A nanobody against a PPOX class F420-dependent oxidoreductase

The nanobody covers a patch of strand on this Actinomycetota oxidoreductase, together with the neighbouring loops and the lysine- and arginine-rich start of a helix. Binding was never measured here, and every structure and effect described comes from computational prediction.

Target sequence: MPSIDTDIATLSRSRYAVLRTYRRDGSPVDTPIWFVIEGRTALFRTKIGPKTRRLQARGDVQLTACDHRGTPQGAAVPGRARMLSGDEAQHGNTTLHRRYGWQWNIVPLLKIPGVTNVHRELPLREKLRRARHRGLWPDSAIVAVDL

Starting nanobody: QVQLQESGGGLVQAGGSLTLSCAVSGLPFGLYPFGWFRQAPGKEREFVAAISRRKGTTYYTDSVKGRFTISRDNAKNTVFLQMNSLKPEDTAVYYCAASDEWDYRTGRPAGDVDYWGQGTQVTVSS

The predicted pose of the binder on its target:
Amino acid sequence: MPSIDTDIATLSRSRYAVLRTYRRDGSPVDTPIWFVIEGRTALFRTKIGPKTRRLQARGDVQLTACDHRGTPQGAAVPGRARMLSGDEAQHGNTTLHRRYGWQWNIVPLLKIPGVTNVHRELPLREKLRRARHRGLWPDSAIVAVDL
Amino acid sequence: QVQLQESGGGLVQAGGSLTLSCAVSGLPFGLYPFGWFRQAPGKEREFVAAISRRKGTTYYTDSVKGRFTISRDNAKNTVFLQMNSLKPEDTAVYYCAASDEWDYRTGRPAGDVDYWGQGTQVTVSS
């Protein structure tokens, strides 16, 4: 059976995972995340909503590294999720911004055929401010998963 | 760089069929559920159909059950809506949608839709 170090190495080679969270009744909910590994911690950014409410209620999760097609690349790895705040959230946001920043900050400024994002209705001035400001956006959260 | 590009709309007579396509790029297609919405003139955008990730459990609004079929081709990164037995009431702009989470009890997005396509017009004449 692969060791935990092998599982973390597999996660480190992947950009995407399926995050399994749980409802109050124990039923699982699988959602995609775009993440980065830092030591034994997986970091991801997500919108405030049902996923973050589940994480706040119950921190036990599973991560399965996946390729761009969604094919599992290894075993599900159990973890404990915690919502970051303060300096930890800023660090996590910076790390994720280095990996994914062009996708989060530049695409909302562009009018690309077939693309609509959650910020399309914002005034251009606010879009430009968010693109230049690399801090955590108020409708998002940074989550750490300790493996 | 996430793109959802609909195609296949057009004018069709009542009772006819159309297939809509949504080509998806810039996200890990197999990890995402997808849906179709439509908006008739003067009405709010309404849910039509959804398909879960990878193996594709499907959900439909009542008015299209038995007539419409949502499907996905994970090799082509494309979502389809096969529309049969079309009625004038099906006239609308049809939008492809992606969101990380759908409420599988209802088949609708659990929260805001993350990405919308630009839409494709379907017009059903009598």

Numbering is sequential along each chain and follows no antibody scheme. In the starting model, CDR1 lies across the target's strand residues Y16, V18, P32 and W34 and reaches the loop from H68 to G70. CDR2 pairs with target D30, and acidic CDR3 residues face target K47, K51 and R54. Each variant is made from the baseline, the best design up to that point.

1. D100->W replaces a CDR3 aspartate that rests against target P32 and forms salt bridges with K47 and K51. For binding to the target, the substitution is predicted to be severely detrimental. No reliable pose emerges, probably because a bulky, neutral indole cannot stand in for a small carboxylate between lysines.

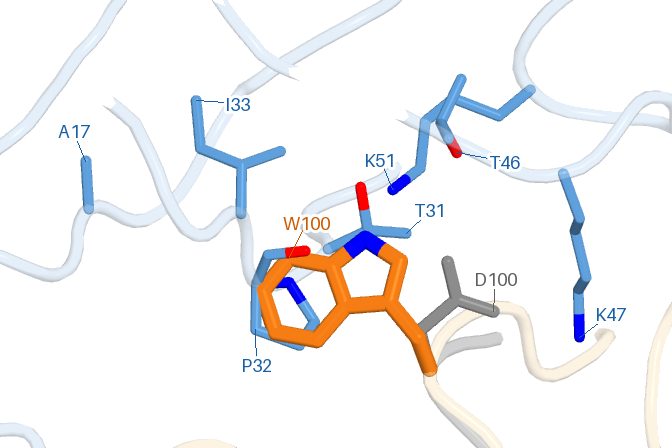
D100->W, overlaid on the baseline pose near target P32, K47 and K51, with the old side chain gray, the new one orange and target residues blue. Here and below, any dashes link polar atoms that lie close in one sampled model; the description keeps to bonds found in a majority of the models.

2. Y32->V changes a CDR1 tyrosine that packs against target P32 and hydrogen-bonds to W34. The variant is predicted to bind far less strongly than the baseline, and cannot be placed with confidence. Valine is hydrophobic, but presumably lacks the reach and flat face of the ring.

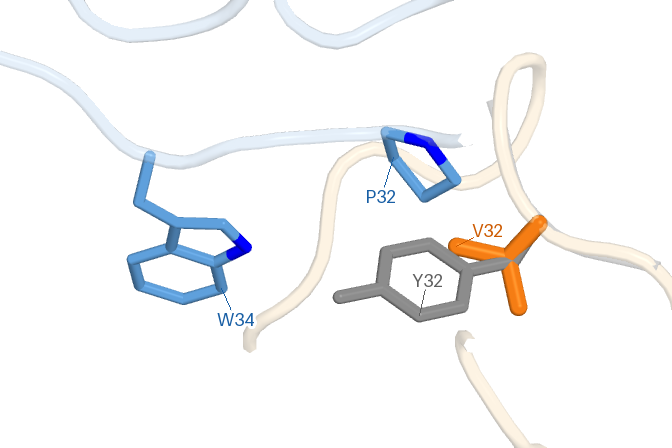
Y32->V, overlaid on the baseline pose beside target P32 and W34.

3. P28->H alters the CDR1 proline lying against target Y16, W34 and H68. Following this substitution, modelled binding is much weaker, with no dependable docking. Proline restricts the backbone as well as offering a compact nonpolar surface, and histidine may fail on both counts.

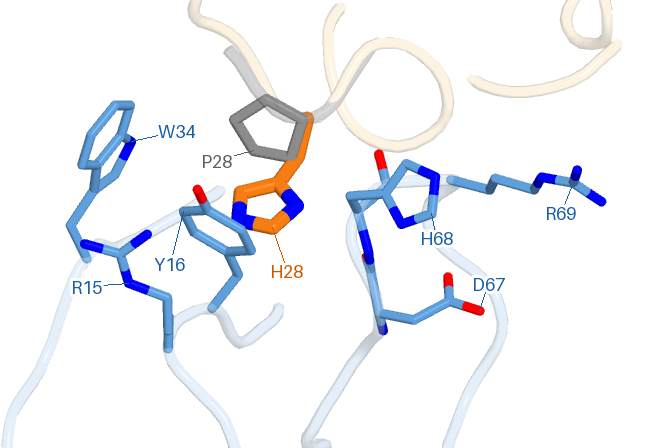
P28->H, overlaid on the baseline pose near target Y16, W34 and H68.

4. L31->V shortens a CDR1 leucine that touches target V18, P32, C66 and G70. In its presence, predicted binding appears enhanced, and this variant becomes the baseline. Valine keeps V18 and G70 while the pose shifts: binder P28 leaves W34 and H68, and binder F29 loses its backbone hydrogen bond to H68. These losses do not explain the gain, though a smaller side chain may let the loop settle more comfortably.

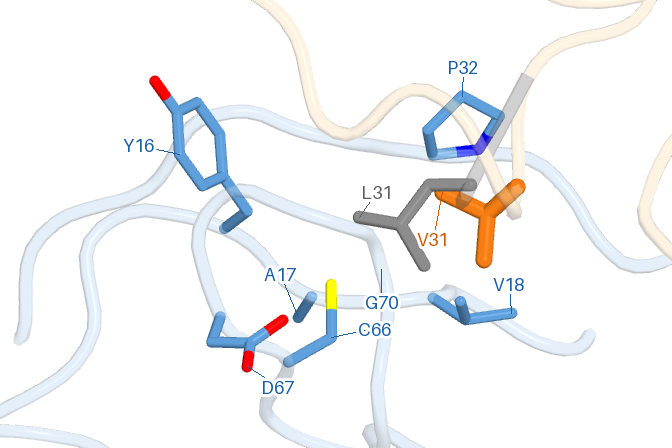
L31->V among target V18, P32, C66 and G70.

5. V31->H exchanges the new valine, which sits against target V18 and G70. It yields a far looser binder in the prediction, without a trustworthy pose. Since leucine is accommodated and valine preferred, the site seems to suit a compact aliphatic group over a polar ring.

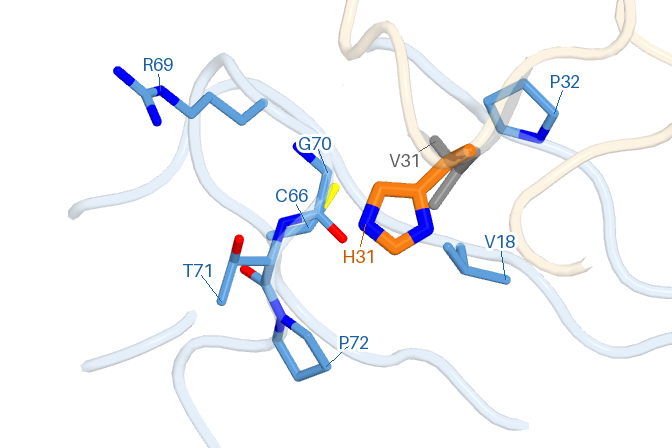
V31->H, overlaid on the baseline pose near target V18 and G70.

6. Y32->G removes the CDR1 side chain that meets target P32 and W34. The computed effect on binding is strongly detrimental, and the nanobody finds no convincing position. Glycine offers nothing to pack with and may also loosen the loop.

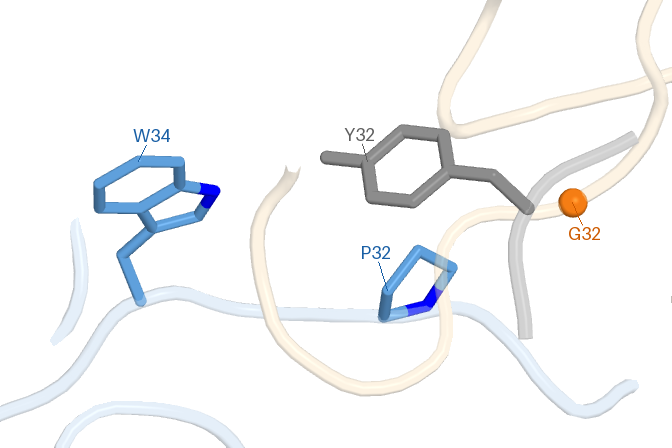
Y32->G, overlaid on the baseline pose beside target P32 and W34.

7. R53->W replaces a CDR2 arginine that lies against target D30 and forms a salt bridge with it. The variant is predicted to bind about as strongly as the baseline, so it is not kept. Tryptophan packs against V18 and D30, while the binder's R54 takes over the salt bridge, at the price of approaching the target's like-charged R20. These changes plausibly cancel out.

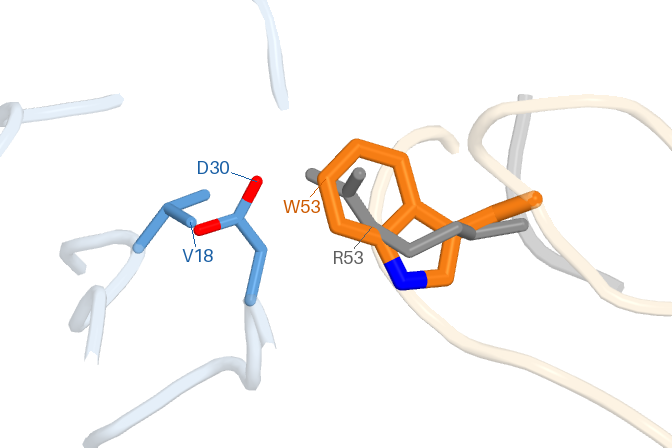
R53->W beside target V18 and D30.

8. D100->E adds a methylene to the CDR3 aspartate that contacts target P32 and bridges K47 and K51. Following the change, predicted binding is much weaker. Glutamate touches T31 and P32 and keeps the K51 salt bridge, but loses K47, as does binder S99. New hydrogen bonds from the framework to target R69 do not compensate. Charge alone is evidently insufficient, and the shorter aspartate probably places its carboxylate where both lysines can reach it.

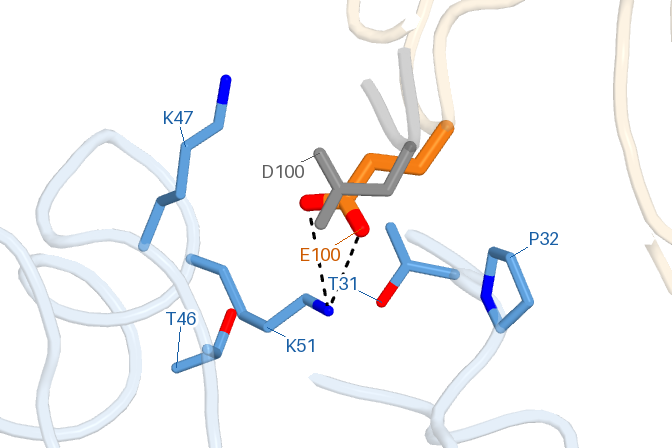
D100->E near target T31, P32, K47 and K51.

9. G30->L adds a side chain to a CDR1 glycine whose backbone hydrogen-bonds to that of target R69. With leucine present, modelled binding appears enhanced, and the new baseline carries both V31 and L30. The backbone bond survives, and leucine packs against R69 and G70. Binder F29 and framework residues N74 and N77 also gain hydrogen bonds to R69. The added packing probably helps seat this target loop against the nanobody.

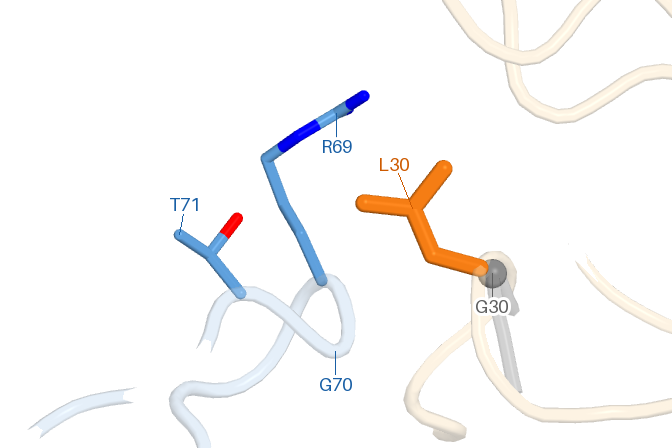
G30->L against target R69, G70 and T71.

10. L27->Y enlarges a CDR1 leucine that only grazes target W34 and H68. The result is predicted to be a much looser binder. Tyrosine packs against Y16, P32 and W34 and hydrogen-bonds to W34, and binder P28 gains contact with R69, but framework V2 loses W34. Displacing V2 may matter, although the contacts hardly account for so large a drop.

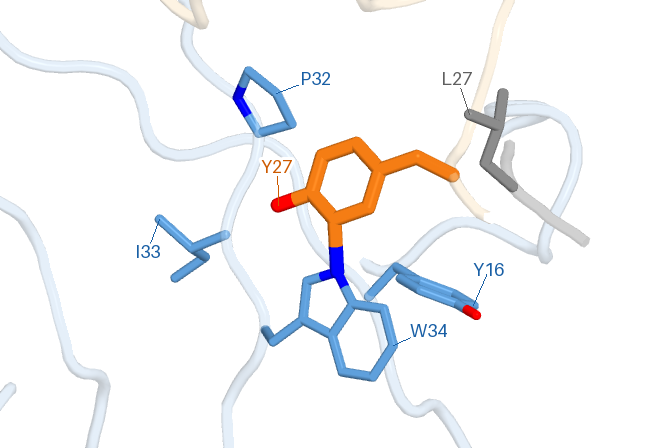
L27->Y near target Y16, P32 and W34.

11. P28->Q changes the CDR1 proline, which in this baseline rests on target Y16. The substitution is predicted to be highly detrimental to binding. Glutamine keeps Y16, reaches H68 and hydrogen-bonds to W34, while binder V2 again loses W34. As with histidine, the cost may lie in giving up proline's compact shape and backbone restraint.

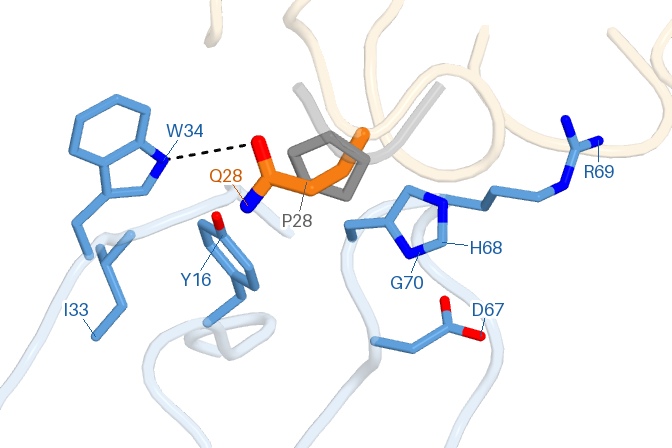
P28->Q near target Y16, W34 and H68.

12. G26->I replaces a CDR1 glycine in marginal contact with target Y16 and W34. The variant is predicted to bind less strongly than the baseline, though the drop is more moderate. Its backbone gains a hydrogen bond to Y16, and binder V2 once more comes off W34. A branched side chain may crowd this corner or disfavor a turn that glycine allows.

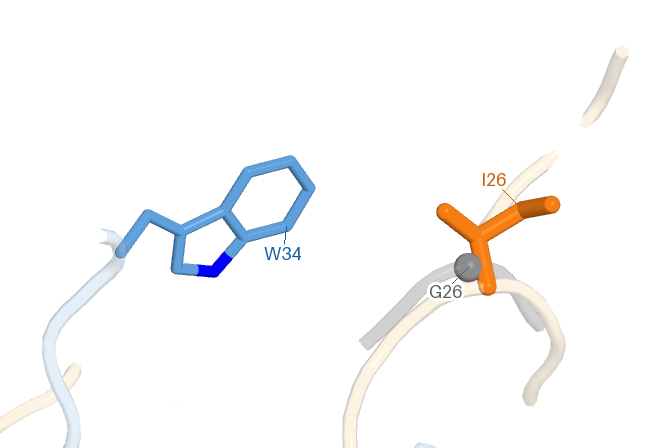
G26->I beside target W34.

13. Y32->S shrinks the CDR1 tyrosine, whose contact at this stage is with target P32. After the change, computed binding is far weaker. Serine scarcely reaches P32, and binder S99, D100 and D112 all lose their bonds to target K47. This suggests that the ring also helps hold CDR3 in position, a job that a hydroxyl alone cannot do.

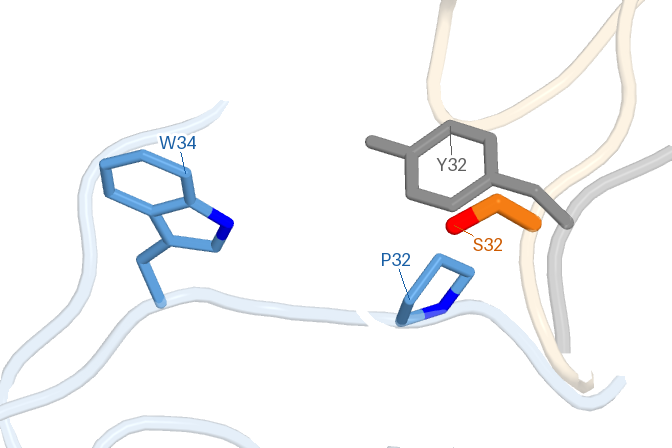
Y32->S beside target P32 and W34.

14. Y32->Q puts a flexible amide in place of the same ring on target P32. In its presence, predicted binding appears greatly diminished. Glutamine only brushes P32. No other contacts are lost this time, which points to the ring's own packing as important.

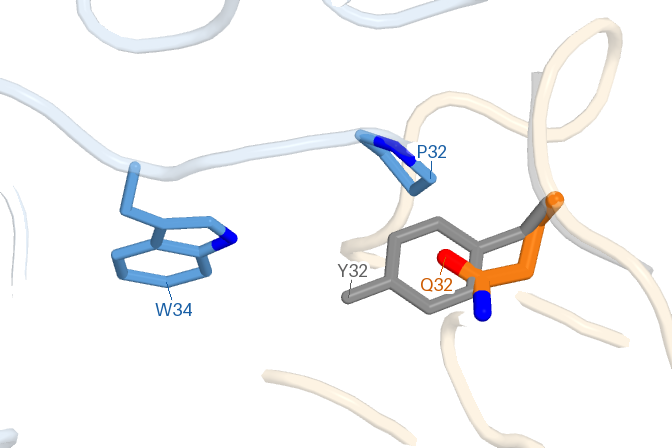
Y32->Q beside target P32 and W34.

15. Y32->K introduces a positive charge where the tyrosine meets target P32. It yields a much looser binder in the model, with no credible pose. Like the other replacements here, lysine lacks a broad aromatic face, and its charge may be unwelcome near the target's lysines.

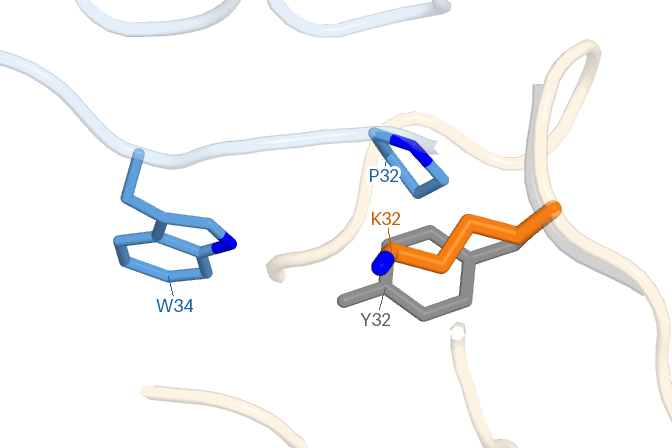
Y32->K, overlaid on the baseline pose beside target P32 and W34.

16. F29->Y adds a hydroxyl to a CDR1 residue that binds target R69 backbone to backbone. For predicted binding the substitution is essentially neutral, and the baseline stands. The R69 bond persists, as is reasonable for a main-chain contact. The backbones of binder V2 and L4 gain hydrogen bonds to target T116, without evident benefit.

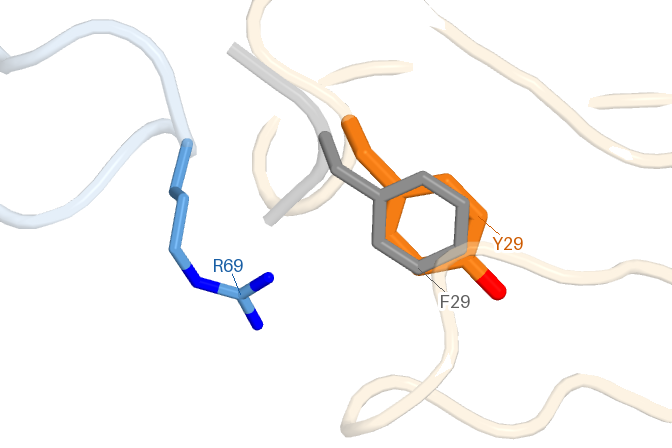
F29->Y beside target R69.

17. E101->Q neutralizes a CDR3 glutamate that touches target T31 and forms a salt bridge with target R54. The variant is predicted to bind far less strongly than the baseline. Glutamine gives up both contacts, instead lying against K51 and hydrogen-bonding to its backbone. Because the two side chains are nearly the same size, the missing charge is the likely cause.

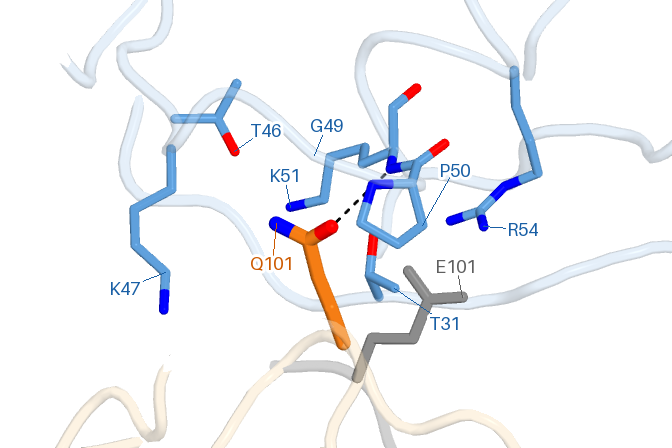
E101->Q near target T31, K51 and R54.

18. P28->G strips away the CDR1 proline ring that lies on target Y16. Following this, modelled binding is much weaker and the pose is uncertain. Glycine is no more successful than the larger histidine or glutamine, consistent with a need for proline's particular shape and rigidity.

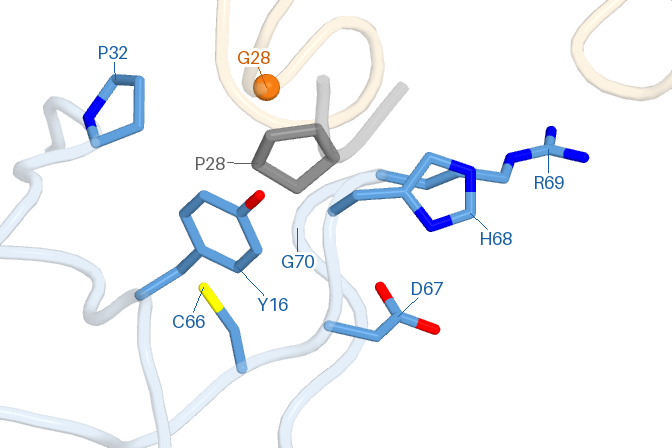
P28->G, overlaid on the baseline pose near target Y16, H68 and R69.

The best design overall is that of variant 9, carrying G30->L + L31->V. It is predicted to bind far better than the starting nanobody, although confidence in its interface is only moderate.

Its sequence: QVQLQESGGGLVQAGGSLTLSCAVSGLPFLVYPFGWFRQAPGKEREFVAAISRRKGTTYYTDSVKGRFTISRDNAKNTVFLQMNSLKPEDTAVYYCAASDEWDYRTGRPAGDVDYWGQGTQVTVSS

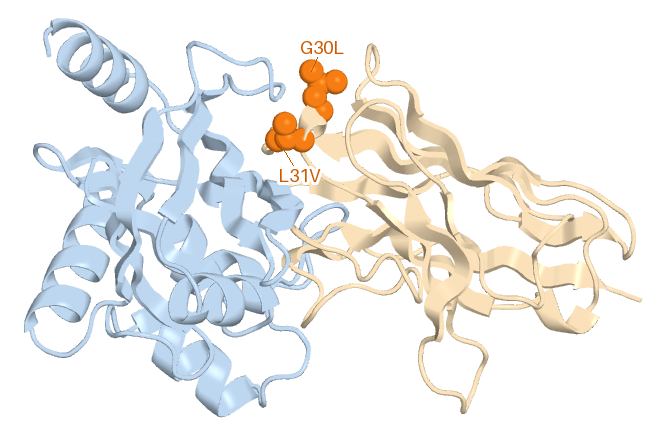
The whole final complex, with the target pale blue, the binder pale orange and the side chains that differ from the start as orange spheres.

Against this target, the predictions favor a CDR1 that fits the strand surface and the adjoining loop closely. They favor proline at binder position 28 against target Y16, leucine over glycine at 30 against R69 and G70, and a compact valine at 31 against V18 and G70. Tyrosine at 32, on target P32, outperforms every replacement tried, though no other aromatic was tested. In CDR3, they favor acids facing the basic patch: aspartate specifically at 100, between target K47 and K51, and glutamate at 101 for target R54, with binder S99, D112 and D114 also engaging K47. There is some latitude at binder positions 29 and 53, which accept tyrosine and tryptophan respectively.

The predictions argue against lengthening binder D100, neutralizing E101, placing histidine at 31 or replacing P28 or Y32. They also disfavor added bulk at 26 and 27, which takes binder V2 off target W34 and lowers predicted binding even though new contacts form.